# Designing a nanobody against ribosomal protein bS20

The target is the bacterial small ribosomal subunit protein bS20: MANIKSAKKRINQTNRRSEINKSRRSQIRSGIKNLHSLILNKKKEESRKKFLSIESALSKAVSKGIFKKNTASRVISRLSGKLKKISQ

The starting nanobody, numbered sequentially along its chain, is: QVQLQESGGGLVQPGGSLRLSCTASESIYNLITIGWYRQISGKERELVARIDITYDTIDYSDSVKGRFTITRDNTKNTVYLQMNSLKRGDTAVYYCNAEDLLADPALDIWGQGTQVTVSS

Folding the sequences together gives this model.
Amino acid sequence: MANIKSAKKRINQTNRRSEINKSRRSQIRSGIKNLHSLILNKKKEESRKKFLSIESALSKAVSKGIFKKNTASRVISRLSGKLKKISQ
Amino acid sequence: QVQLQESGGGLVQPGGSLRLSCTASESIYNLITIGWYRQISGKERELVARIDITYDTIDYSDSVKGRFTITRDNTKNTVYLQMNSLKRGDTAVYYCNAEDLLADPALDIWGQGTQVTVSS
Repeated sequence: MANIKSAKKRINQTNRRSEINKSRRSQIRSGIKNLHSLILNKKKEESRKKFLSIESALSKAVSKGIFKKNTASRVISRLSGKLKKISQ
Repeated sequence: QVQLQESGGGLVQPGGSLRLSCTASESIYNLITIGWYRQISGKERELVARIDITYDTIDYSDSVKGRFTITRDNTKNTVYLQMNSLKRGDTAVYYCNAEDLLADPALDIWGQGTQVTVSS
């Protein structure tokens, strides 16, 4: 009985962290979609800025345990490759 | 997790056409590949057509080149397989398949399959 308040606090913190992590995943998914739209419209400078934003968000997500390092590396490698093709 | 829903299978005569649809539950830009496999009765699943989402490259099996065309509608998160000049040998269960970009390791995702029967 001594930890009923502590148990509620842990449950609320877990729920809040789950919602924050869900939001971070959603932002990365939306960012990837947005980058592809910019690339299709040949917005080279905007695409580059968006790619850097995605890279930063992925780095933070890896540090928070939301994505593994290999997942982030794969995403960055594929998006960087697509950006190179826009200049060809 | 991404889910895939196929539609468009059915019974068709030799020489006929069908269009299969596969809708993903998320943006297909979050996939590495998406496409179609088929399982002819008594055989292993085999590639039919596949799109690499990042590079827009398409891989067709030799048995369907020139007859089948895969296309995509990114706004609907849907890929289509247009099957023309169908032959009795195309009779199979057709499965949508995708590889999730954001999973580690990359996870194959399969639809439930749709039956295509080419018979007179």

All structures here are computer models, and every effect on binding is predicted from them rather than measured.

## Contacts across the three CDR loops

What's the verdict on mutating the binder with p.Asp52Tyr, p.Tyr55Phe and p.Leu102Val together? Unfavourable, with much weaker predicted binding, so the starting design remains the incumbent, the best so far. In CDR2, Asp52 forms a salt bridge with the target's Arg78 and Tyr55 rests against its Lys85. In CDR3, Leu102 touches the target's Arg29, Ile32 and Phe67. The variant cannot be placed reliably, and this step cannot divide the blame between the lost charge, the lost hydroxyl and the shorter side chain.

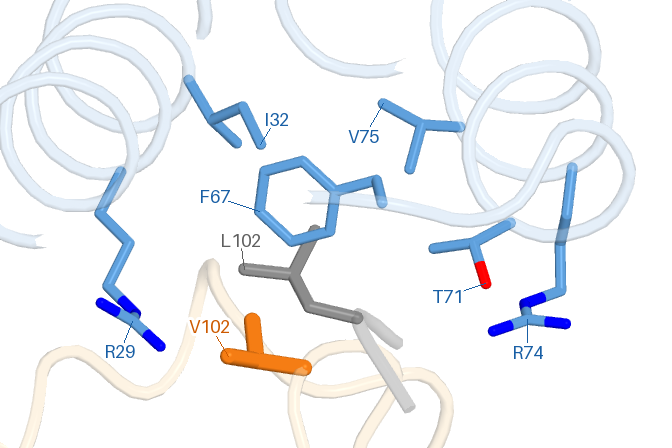
The p.Leu102Val site, overlaid on the earlier pose near Arg29, Ile32 and Phe67, with the old side chain gray, the new one orange and target residues blue. In every panel, a dashed line is a polar contact in that particular model; the discussion ignores those that don't recur across predictions.

Do p.Tyr29Trp, p.Leu101Ile and p.Asp104Gln together reduce binding to the target? No, they are predicted to increase it, and all three enter the incumbent. Trp29 in CDR1 keeps tyrosine's contacts with the target's Lys33 and His36, while Ile101 keeps the backbone hydrogen bond to its Arg74 and the contact with its Val75.

Where Asp104 only grazed the target's Lys68, Gln104 hydrogen-bonds to the backbone of Ile66 and Lys68 and to Thr71, and lies against Phe67 and Thr71. Elsewhere, the binder's Ile32 meets the target's Arg74, and the binder's Asp56 loses its salt bridge to Lys82. Glutamine's longer reach and hydrogen-donating amide plausibly help, but no mutation is isolated here.

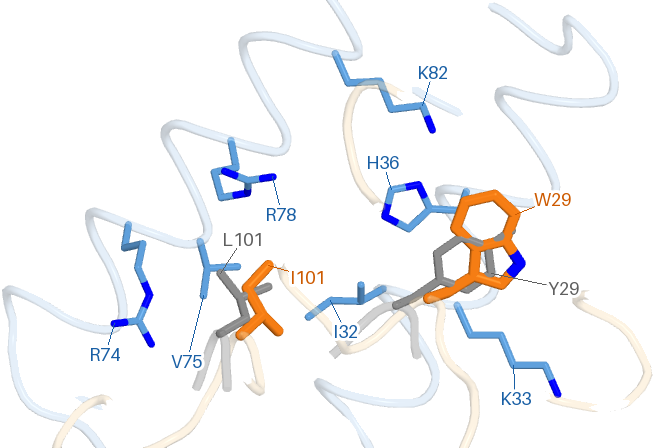
The p.Leu101Ile and p.Tyr29Trp sites, with the target's Lys33, His36, Arg74 and Val75.

Weaker or stronger: the binder with p.Tyr55Phe alone? Much weaker, by prediction, and the incumbent stays. Tyr55 now only skims the target's Ser77, Arg78, Gly81, Lys82 and Lys85, yet removing its hydroxyl leaves no dependable model of the complex. The hydroxyl may suit these polar surroundings, but the contacts do not explain so large an effect.

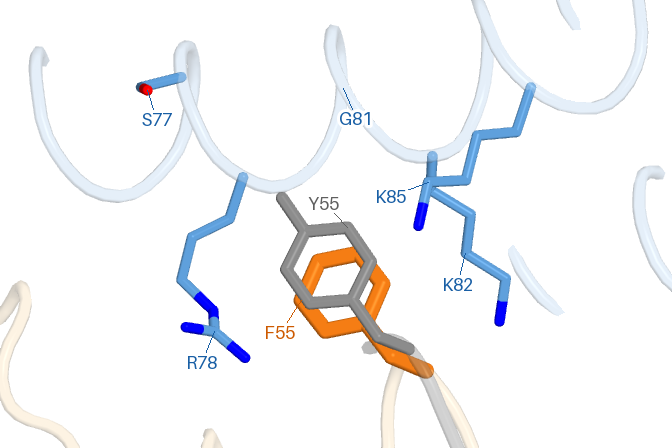
The p.Tyr55Phe site, overlaid on the earlier pose beside the target's Gly81, Lys82 and Lys85.

What is your best estimate of whether p.Trp29Ile strengthens, weakens or preserves binding? It weakens it greatly, by this estimate, so Trp29 stays. Isoleucine still touches the target's His36 and adds a backbone hydrogen bond to it, but loses Lys33. Hydrogen bonds from the binder's Asn30 to the target's Arg29, and from its Thr54 to Lys82, also disappear. A broad aromatic ring probably covers this stretch of helix better than a short branched chain.

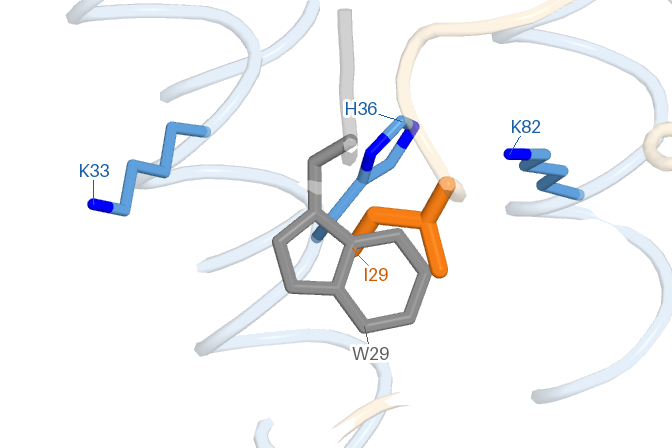
The p.Trp29Ile site, with the target's Lys33 and His36.

Do p.Asn30Glu, p.Asp52Glu and p.Leu102Met together cost us anything in binding? Yes, much of the predicted binding is lost, and none is kept. In the incumbent, Asn30 hydrogen-bonds to the backbone of the target's Arg29, Asp52 pairs with its Arg78, and Leu102 nestles against its Ile28, Arg29 and Phe67. No convincing arrangement emerges for the variant. The longer side chains may spoil the polar geometry, though their effects are not separated.

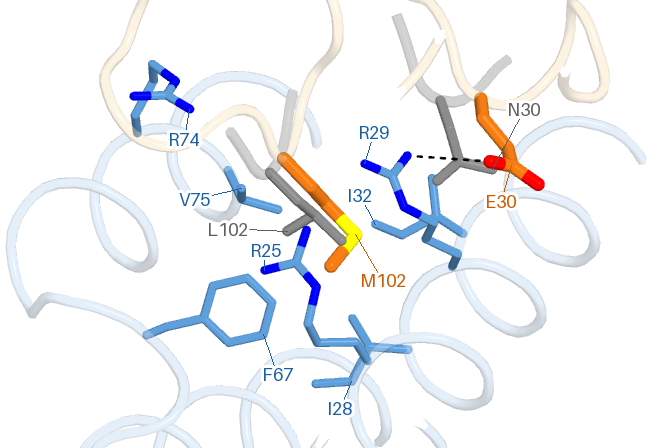
The p.Leu102Met and p.Asn30Glu sites, with the target's Ile28, Arg29, Ile32 and Phe67.

## Around the target's Arg74 and Arg78

What's the verdict on p.Ala106Leu? Favourable: modelled binding improves, and Leu106 joins the incumbent. In CDR3, alanine hardly reaches the target's Arg74, whereas leucine settles against it, and the binder's Ile32 gives up its own contact there. Arginine has a hydrocarbon stem beneath its charged tip, which likely makes it a good partner for leucine.

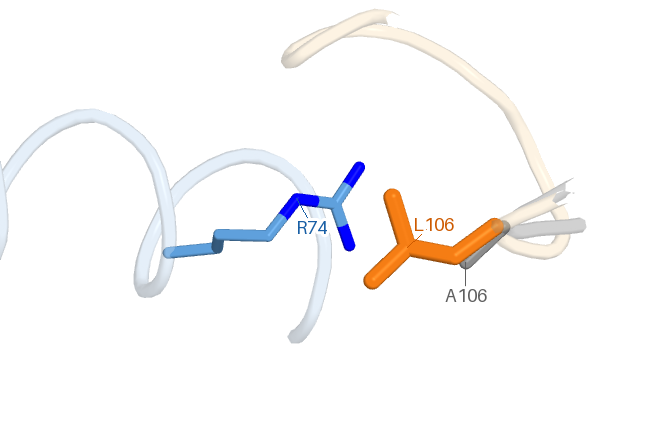
The p.Ala106Leu site beside the target's Arg74.

Does p.Ile101Phe reduce binding to the target? Yes, the prediction falls sharply, so Ile101 stays. Phenylalanine preserves the backbone hydrogen bond to the target's Arg74 and the contact with Val75, and extends to Arg78 and Leu79. The binder's Trp29 also gains a backbone hydrogen bond to the target's His36. These added contacts do not account for the decline, though the ring may be too bulky here.

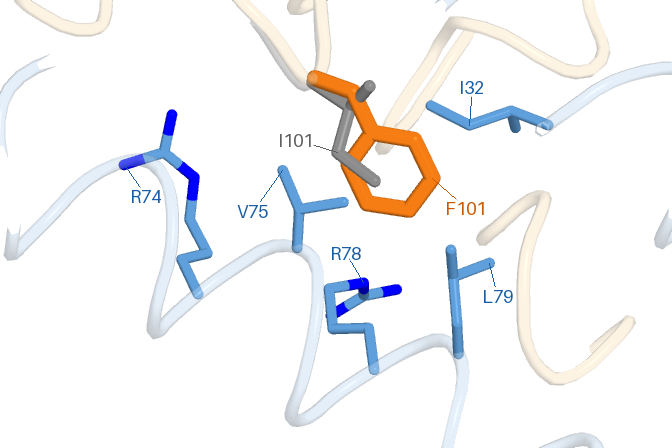
The p.Ile101Phe site, with the target's Arg74, Val75, Arg78 and Leu79.

Weaker or stronger: the binder with p.Trp29Gly, p.Asp52Tyr and p.Asp56Glu? Far weaker in the prediction, and the incumbent stands. Glycine removes the ring that covers the target's Lys33, His36 and Leu40, and tyrosine removes the charge that pairs with its Arg78. Asp56 only brushes the target's Lys82 to begin with. The variant's position is uncertain, and either of the first two losses could be responsible.

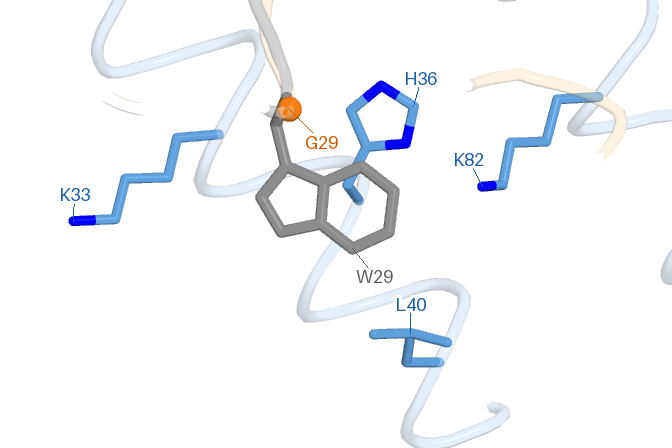
The p.Trp29Gly site, overlaid on the earlier pose near the target's Lys33, His36 and Leu40.

Would you estimate that p.Thr54Arg, p.Ala103Lys and p.Leu106Arg together strengthen, weaken or preserve binding? They weaken it severely, by this estimate, and are dropped. Thr54 hydrogen-bonds to the target's Arg78 and, through its backbone, to Lys82. Ala103 makes a backbone hydrogen bond to the target's Arg74, beside Leu106. Each mutation brings positive charge to an already positive surface, so repulsion may be why no trustworthy complex emerges.

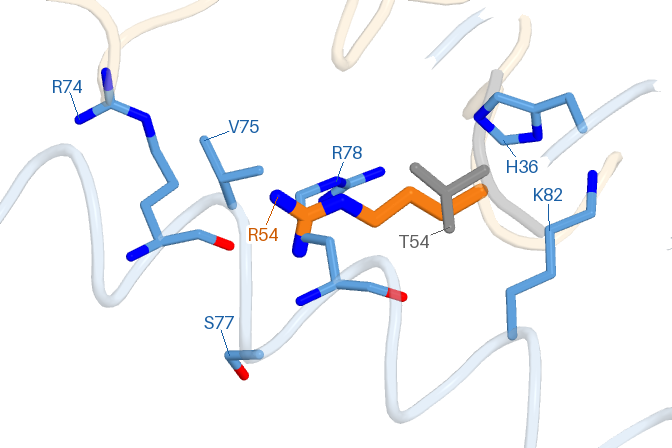
The p.Thr54Arg site, overlaid on the earlier pose near the target's Arg78 and Lys82.

Does p.Gln104Pro cost us anything in binding? Yes, the computed loss is large, and Gln104 stays. Glutamine's hydrogen bonds to the target's Ile66, Lys68 and Thr71 vanish, and proline holds no lasting contact. The binder's Leu106 also leaves the target's Arg74 as the binder's Ile32 returns to it. Proline has no hydrogen to donate and restricts the backbone, so it may both unfasten and reshape CDR3.

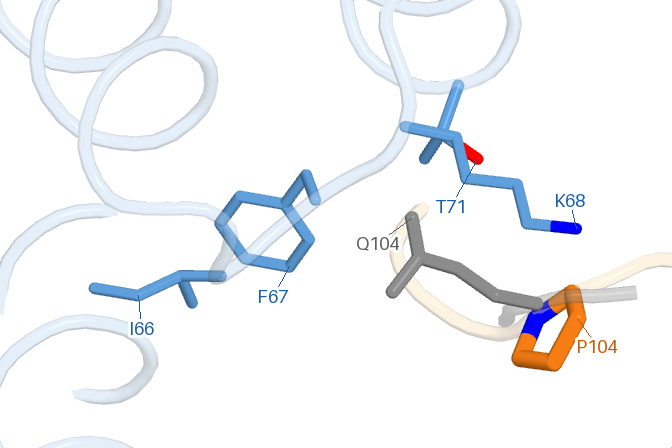
The p.Gln104Pro site, with the target's Ile66, Phe67, Lys68 and Thr71.

What's the verdict on p.Ile53Thr? Neutral. Predicted binding is about the same, and the incumbent keeps Ile53. This CDR2 residue makes only glancing contact with the target's Lys82, and the threonine variant forms a backbone hydrogen bond to it. Since that bond uses the main chain, the side chain may matter little.

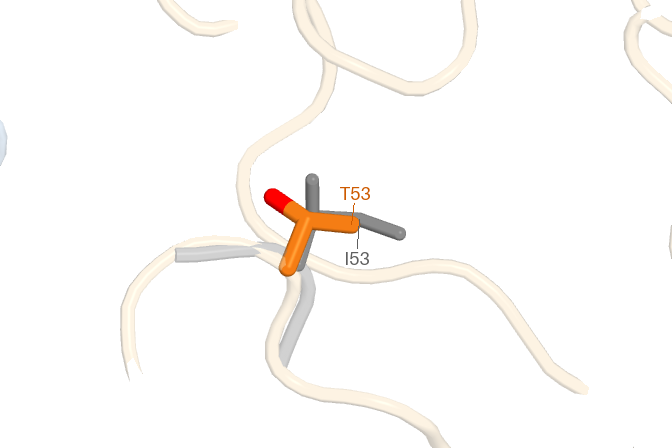
The p.Ile53Thr site, with no target residue close enough to be drawn.

## Around the target's Arg29 and Phe67

Does p.Leu102Trp reduce binding to the target? Yes, it is predicted to reduce it substantially, so Leu102 stays. Tryptophan keeps the target's Arg29 and Phe67, loses Ile28 and reaches Ile32, Leu58 and Val75. The binder's Ile101 and Gln104 gain contacts too, but its Asn30 loses its hold on the target's Arg29 and Ile32. The large ring seems to fill this hydrophobic patch at CDR1's expense.

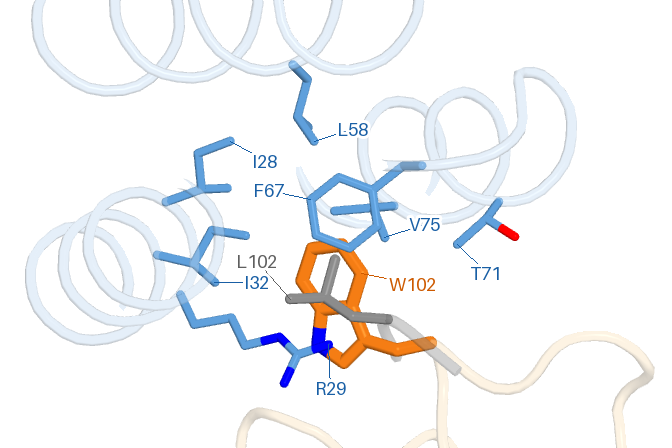
The p.Leu102Trp site, with the target's Ile28, Arg29, Ile32, Leu58, Phe67 and Val75.

Weaker or stronger: the binder with p.Glu26Leu? Stronger, by prediction, and Leu26 is carried forward. This CDR1 position trades a salt bridge with the target's Arg29 for nonpolar contact with the same residue. The binder's Asn30 gains a further hydrogen bond to Arg29 while losing touch with the target's Ile32. An exposed salt bridge competes with water, so covering the arginine may be worth more.

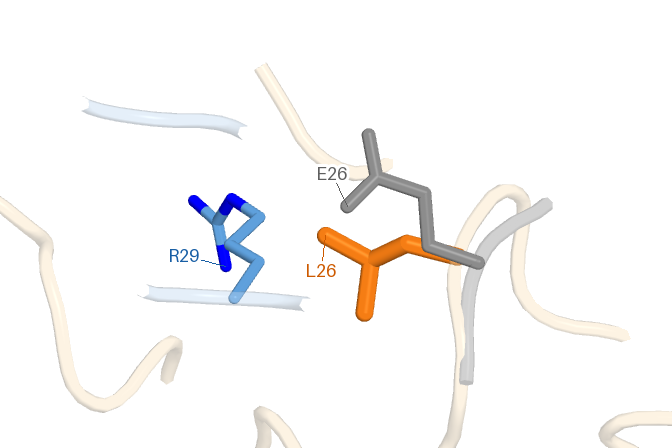
The p.Glu26Leu site beside the target's Arg29.

What is your best estimate of whether p.Asp100Ser strengthens, weakens or preserves binding? It weakens it greatly, by this estimate, so Asp100 stays. This CDR3 aspartate forms a salt bridge with the target's Arg29, and with uncharged serine the complex cannot be modelled with confidence. With Glu26 gone, the arginine probably depends on Asp100 to balance its charge.

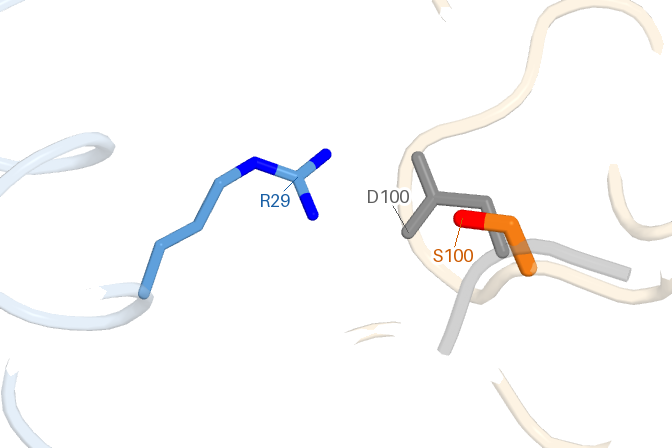
The p.Asp100Ser site, overlaid on the earlier pose beside the target's Arg29.

Does p.Leu102Met alone cost us anything in binding? No, predicted binding roughly holds, though the incumbent keeps leucine. Methionine retains the target's Ile28, Arg29 and Phe67 and adds Arg25 and Ile32, while the binder's Ile101 picks up the target's Arg78. A flexible chain of about leucine's size appears to fit. This suggests that the earlier combination containing Met102 suffered from Glu30, Glu52 or both.

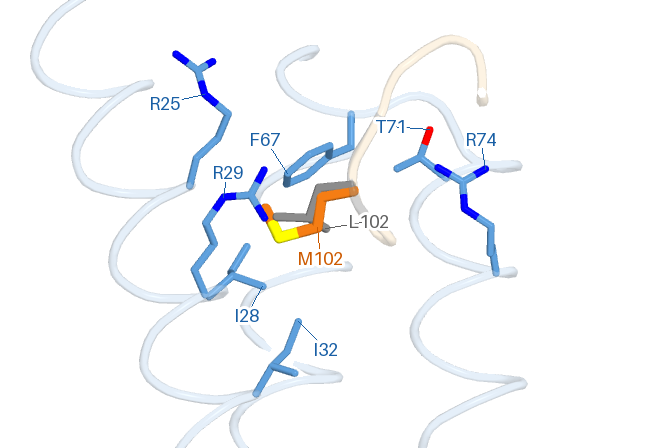
The p.Leu102Met site, with the target's Arg25, Ile28, Arg29, Ile32 and Phe67.

What's the verdict on p.Asn30Lys? Unfavourable, with far weaker computed binding, so Asn30 stays. Its compact amide sits against the target's Arg29, hydrogen-bonding to both backbone and side chain. The lysine variant has no well-defined placement. Lysine is longer, positive and unable to accept a hydrogen bond at its tip, all of which likely count against it here.

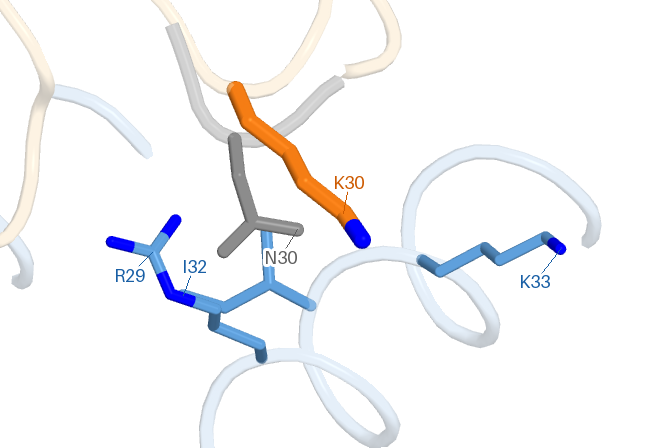
The p.Asn30Lys site, with the target's Arg29, Ile32 and Lys33.

Does p.Gln104Leu reduce binding to the target? Yes, modelled binding drops steeply, and glutamine is retained. Leucine touches the target's Arg29 and Phe67 but loses the hydrogen bonds to Ile66, Lys68 and Thr71. The binder's Tyr55 and Leu106 also part from the target's Lys85 and Arg74, respectively. Together with the proline result, this suggests that position 104 needs its amide.

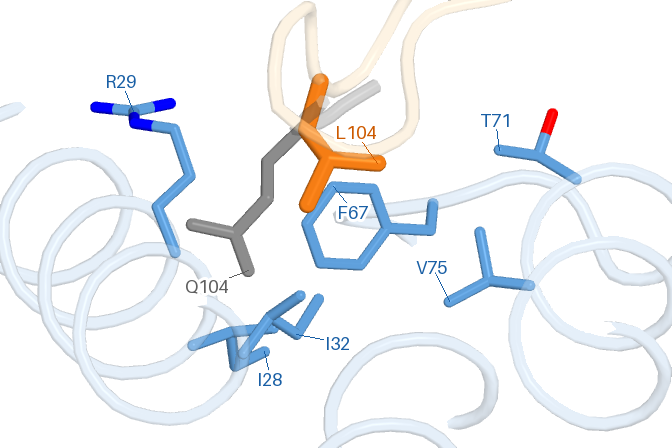
The p.Gln104Leu site, with the old binder overlaid on the new pose near the target's Arg29, Phe67 and Thr71.

Weaker or stronger: the binder with p.Leu26His, p.Asp100Glu and p.Leu102Asp? Much weaker, by prediction, and the incumbent stands. All three original residues meet the target's Arg29, and Leu102 also lies against its Ile28 and Phe67. The variant yields no reliable complex. Placing aspartate in that hydrophobic patch is a plausible cause, but the polar histidine or the lengthened acid could contribute.

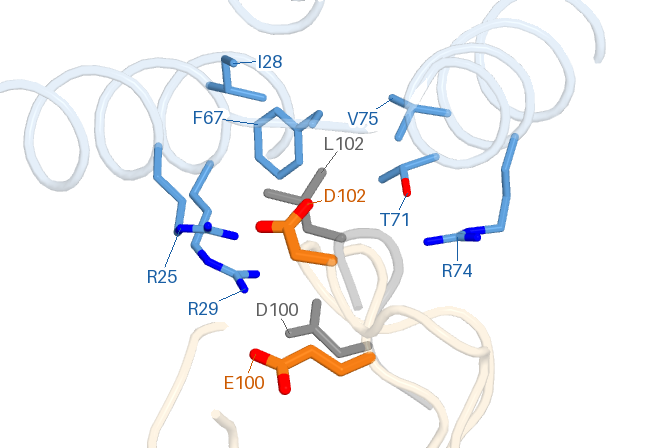
The p.Leu102Asp and p.Asp100Glu sites, overlaid on the earlier pose near the target's Ile28, Arg29 and Phe67.

## The whole interface

The best design carries p.Glu26Leu, p.Tyr29Trp, p.Leu101Ile, p.Asp104Gln and p.Ala106Leu. Its interface is modelled with confidence, and its predicted binding is far better than the start's.

Its sequence is: QVQLQESGGGLVQPGGSLRLSCTASLSIWNLITIGWYRQISGKERELVARIDITYDTIDYSDSVKGRFTITRDNTKNTVYLQMNSLKRGDTAVYYCNAEDILAQPLLDIWGQGTQVTVSS

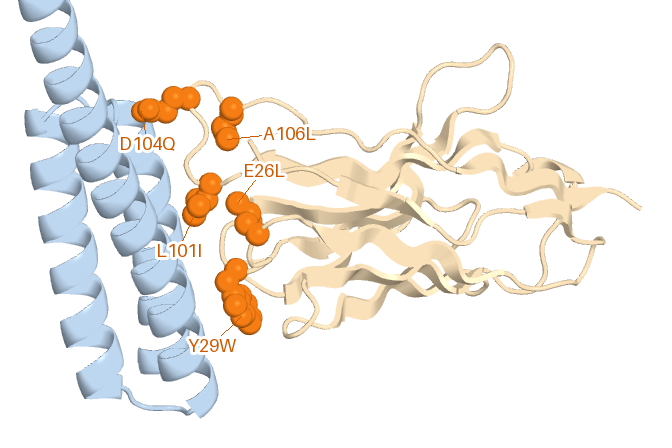
The final complex, with the target pale blue, the binder pale orange and the side chains that differ from the start as orange spheres.

The predictions favor a binder that surrounds this target's arginines with a mix of charge, hydrogen bonds and nonpolar cover. The target's Arg29 is best served by acidic Asp100, the amide of Asn30 and hydrophobic Leu26. Its Arg74 takes backbone hydrogen bonds from binder positions 101 and 103, with Leu106 alongside. Its Arg78 pairs with Asp52 and Thr54, although those two are only ever mutated in combination.

Elsewhere on the binder, the models favor a large aromatic at 29 over the target's Lys33, His36 and Leu40, and tyrosine at 55 near its Lys82 and Lys85. In CDR3 they favor isoleucine at 101, leucine or methionine at 102, and glutamine at 104 to hydrogen-bond with the target from Ile66 to Thr71.

They argue against bulky rings at 101 and 102, added positive charge facing this basic surface, and removing the polar groups at 55, 100 or 104. Extra contacts alone do not assure better predicted binding: each side chain has to fit without disturbing its neighbours.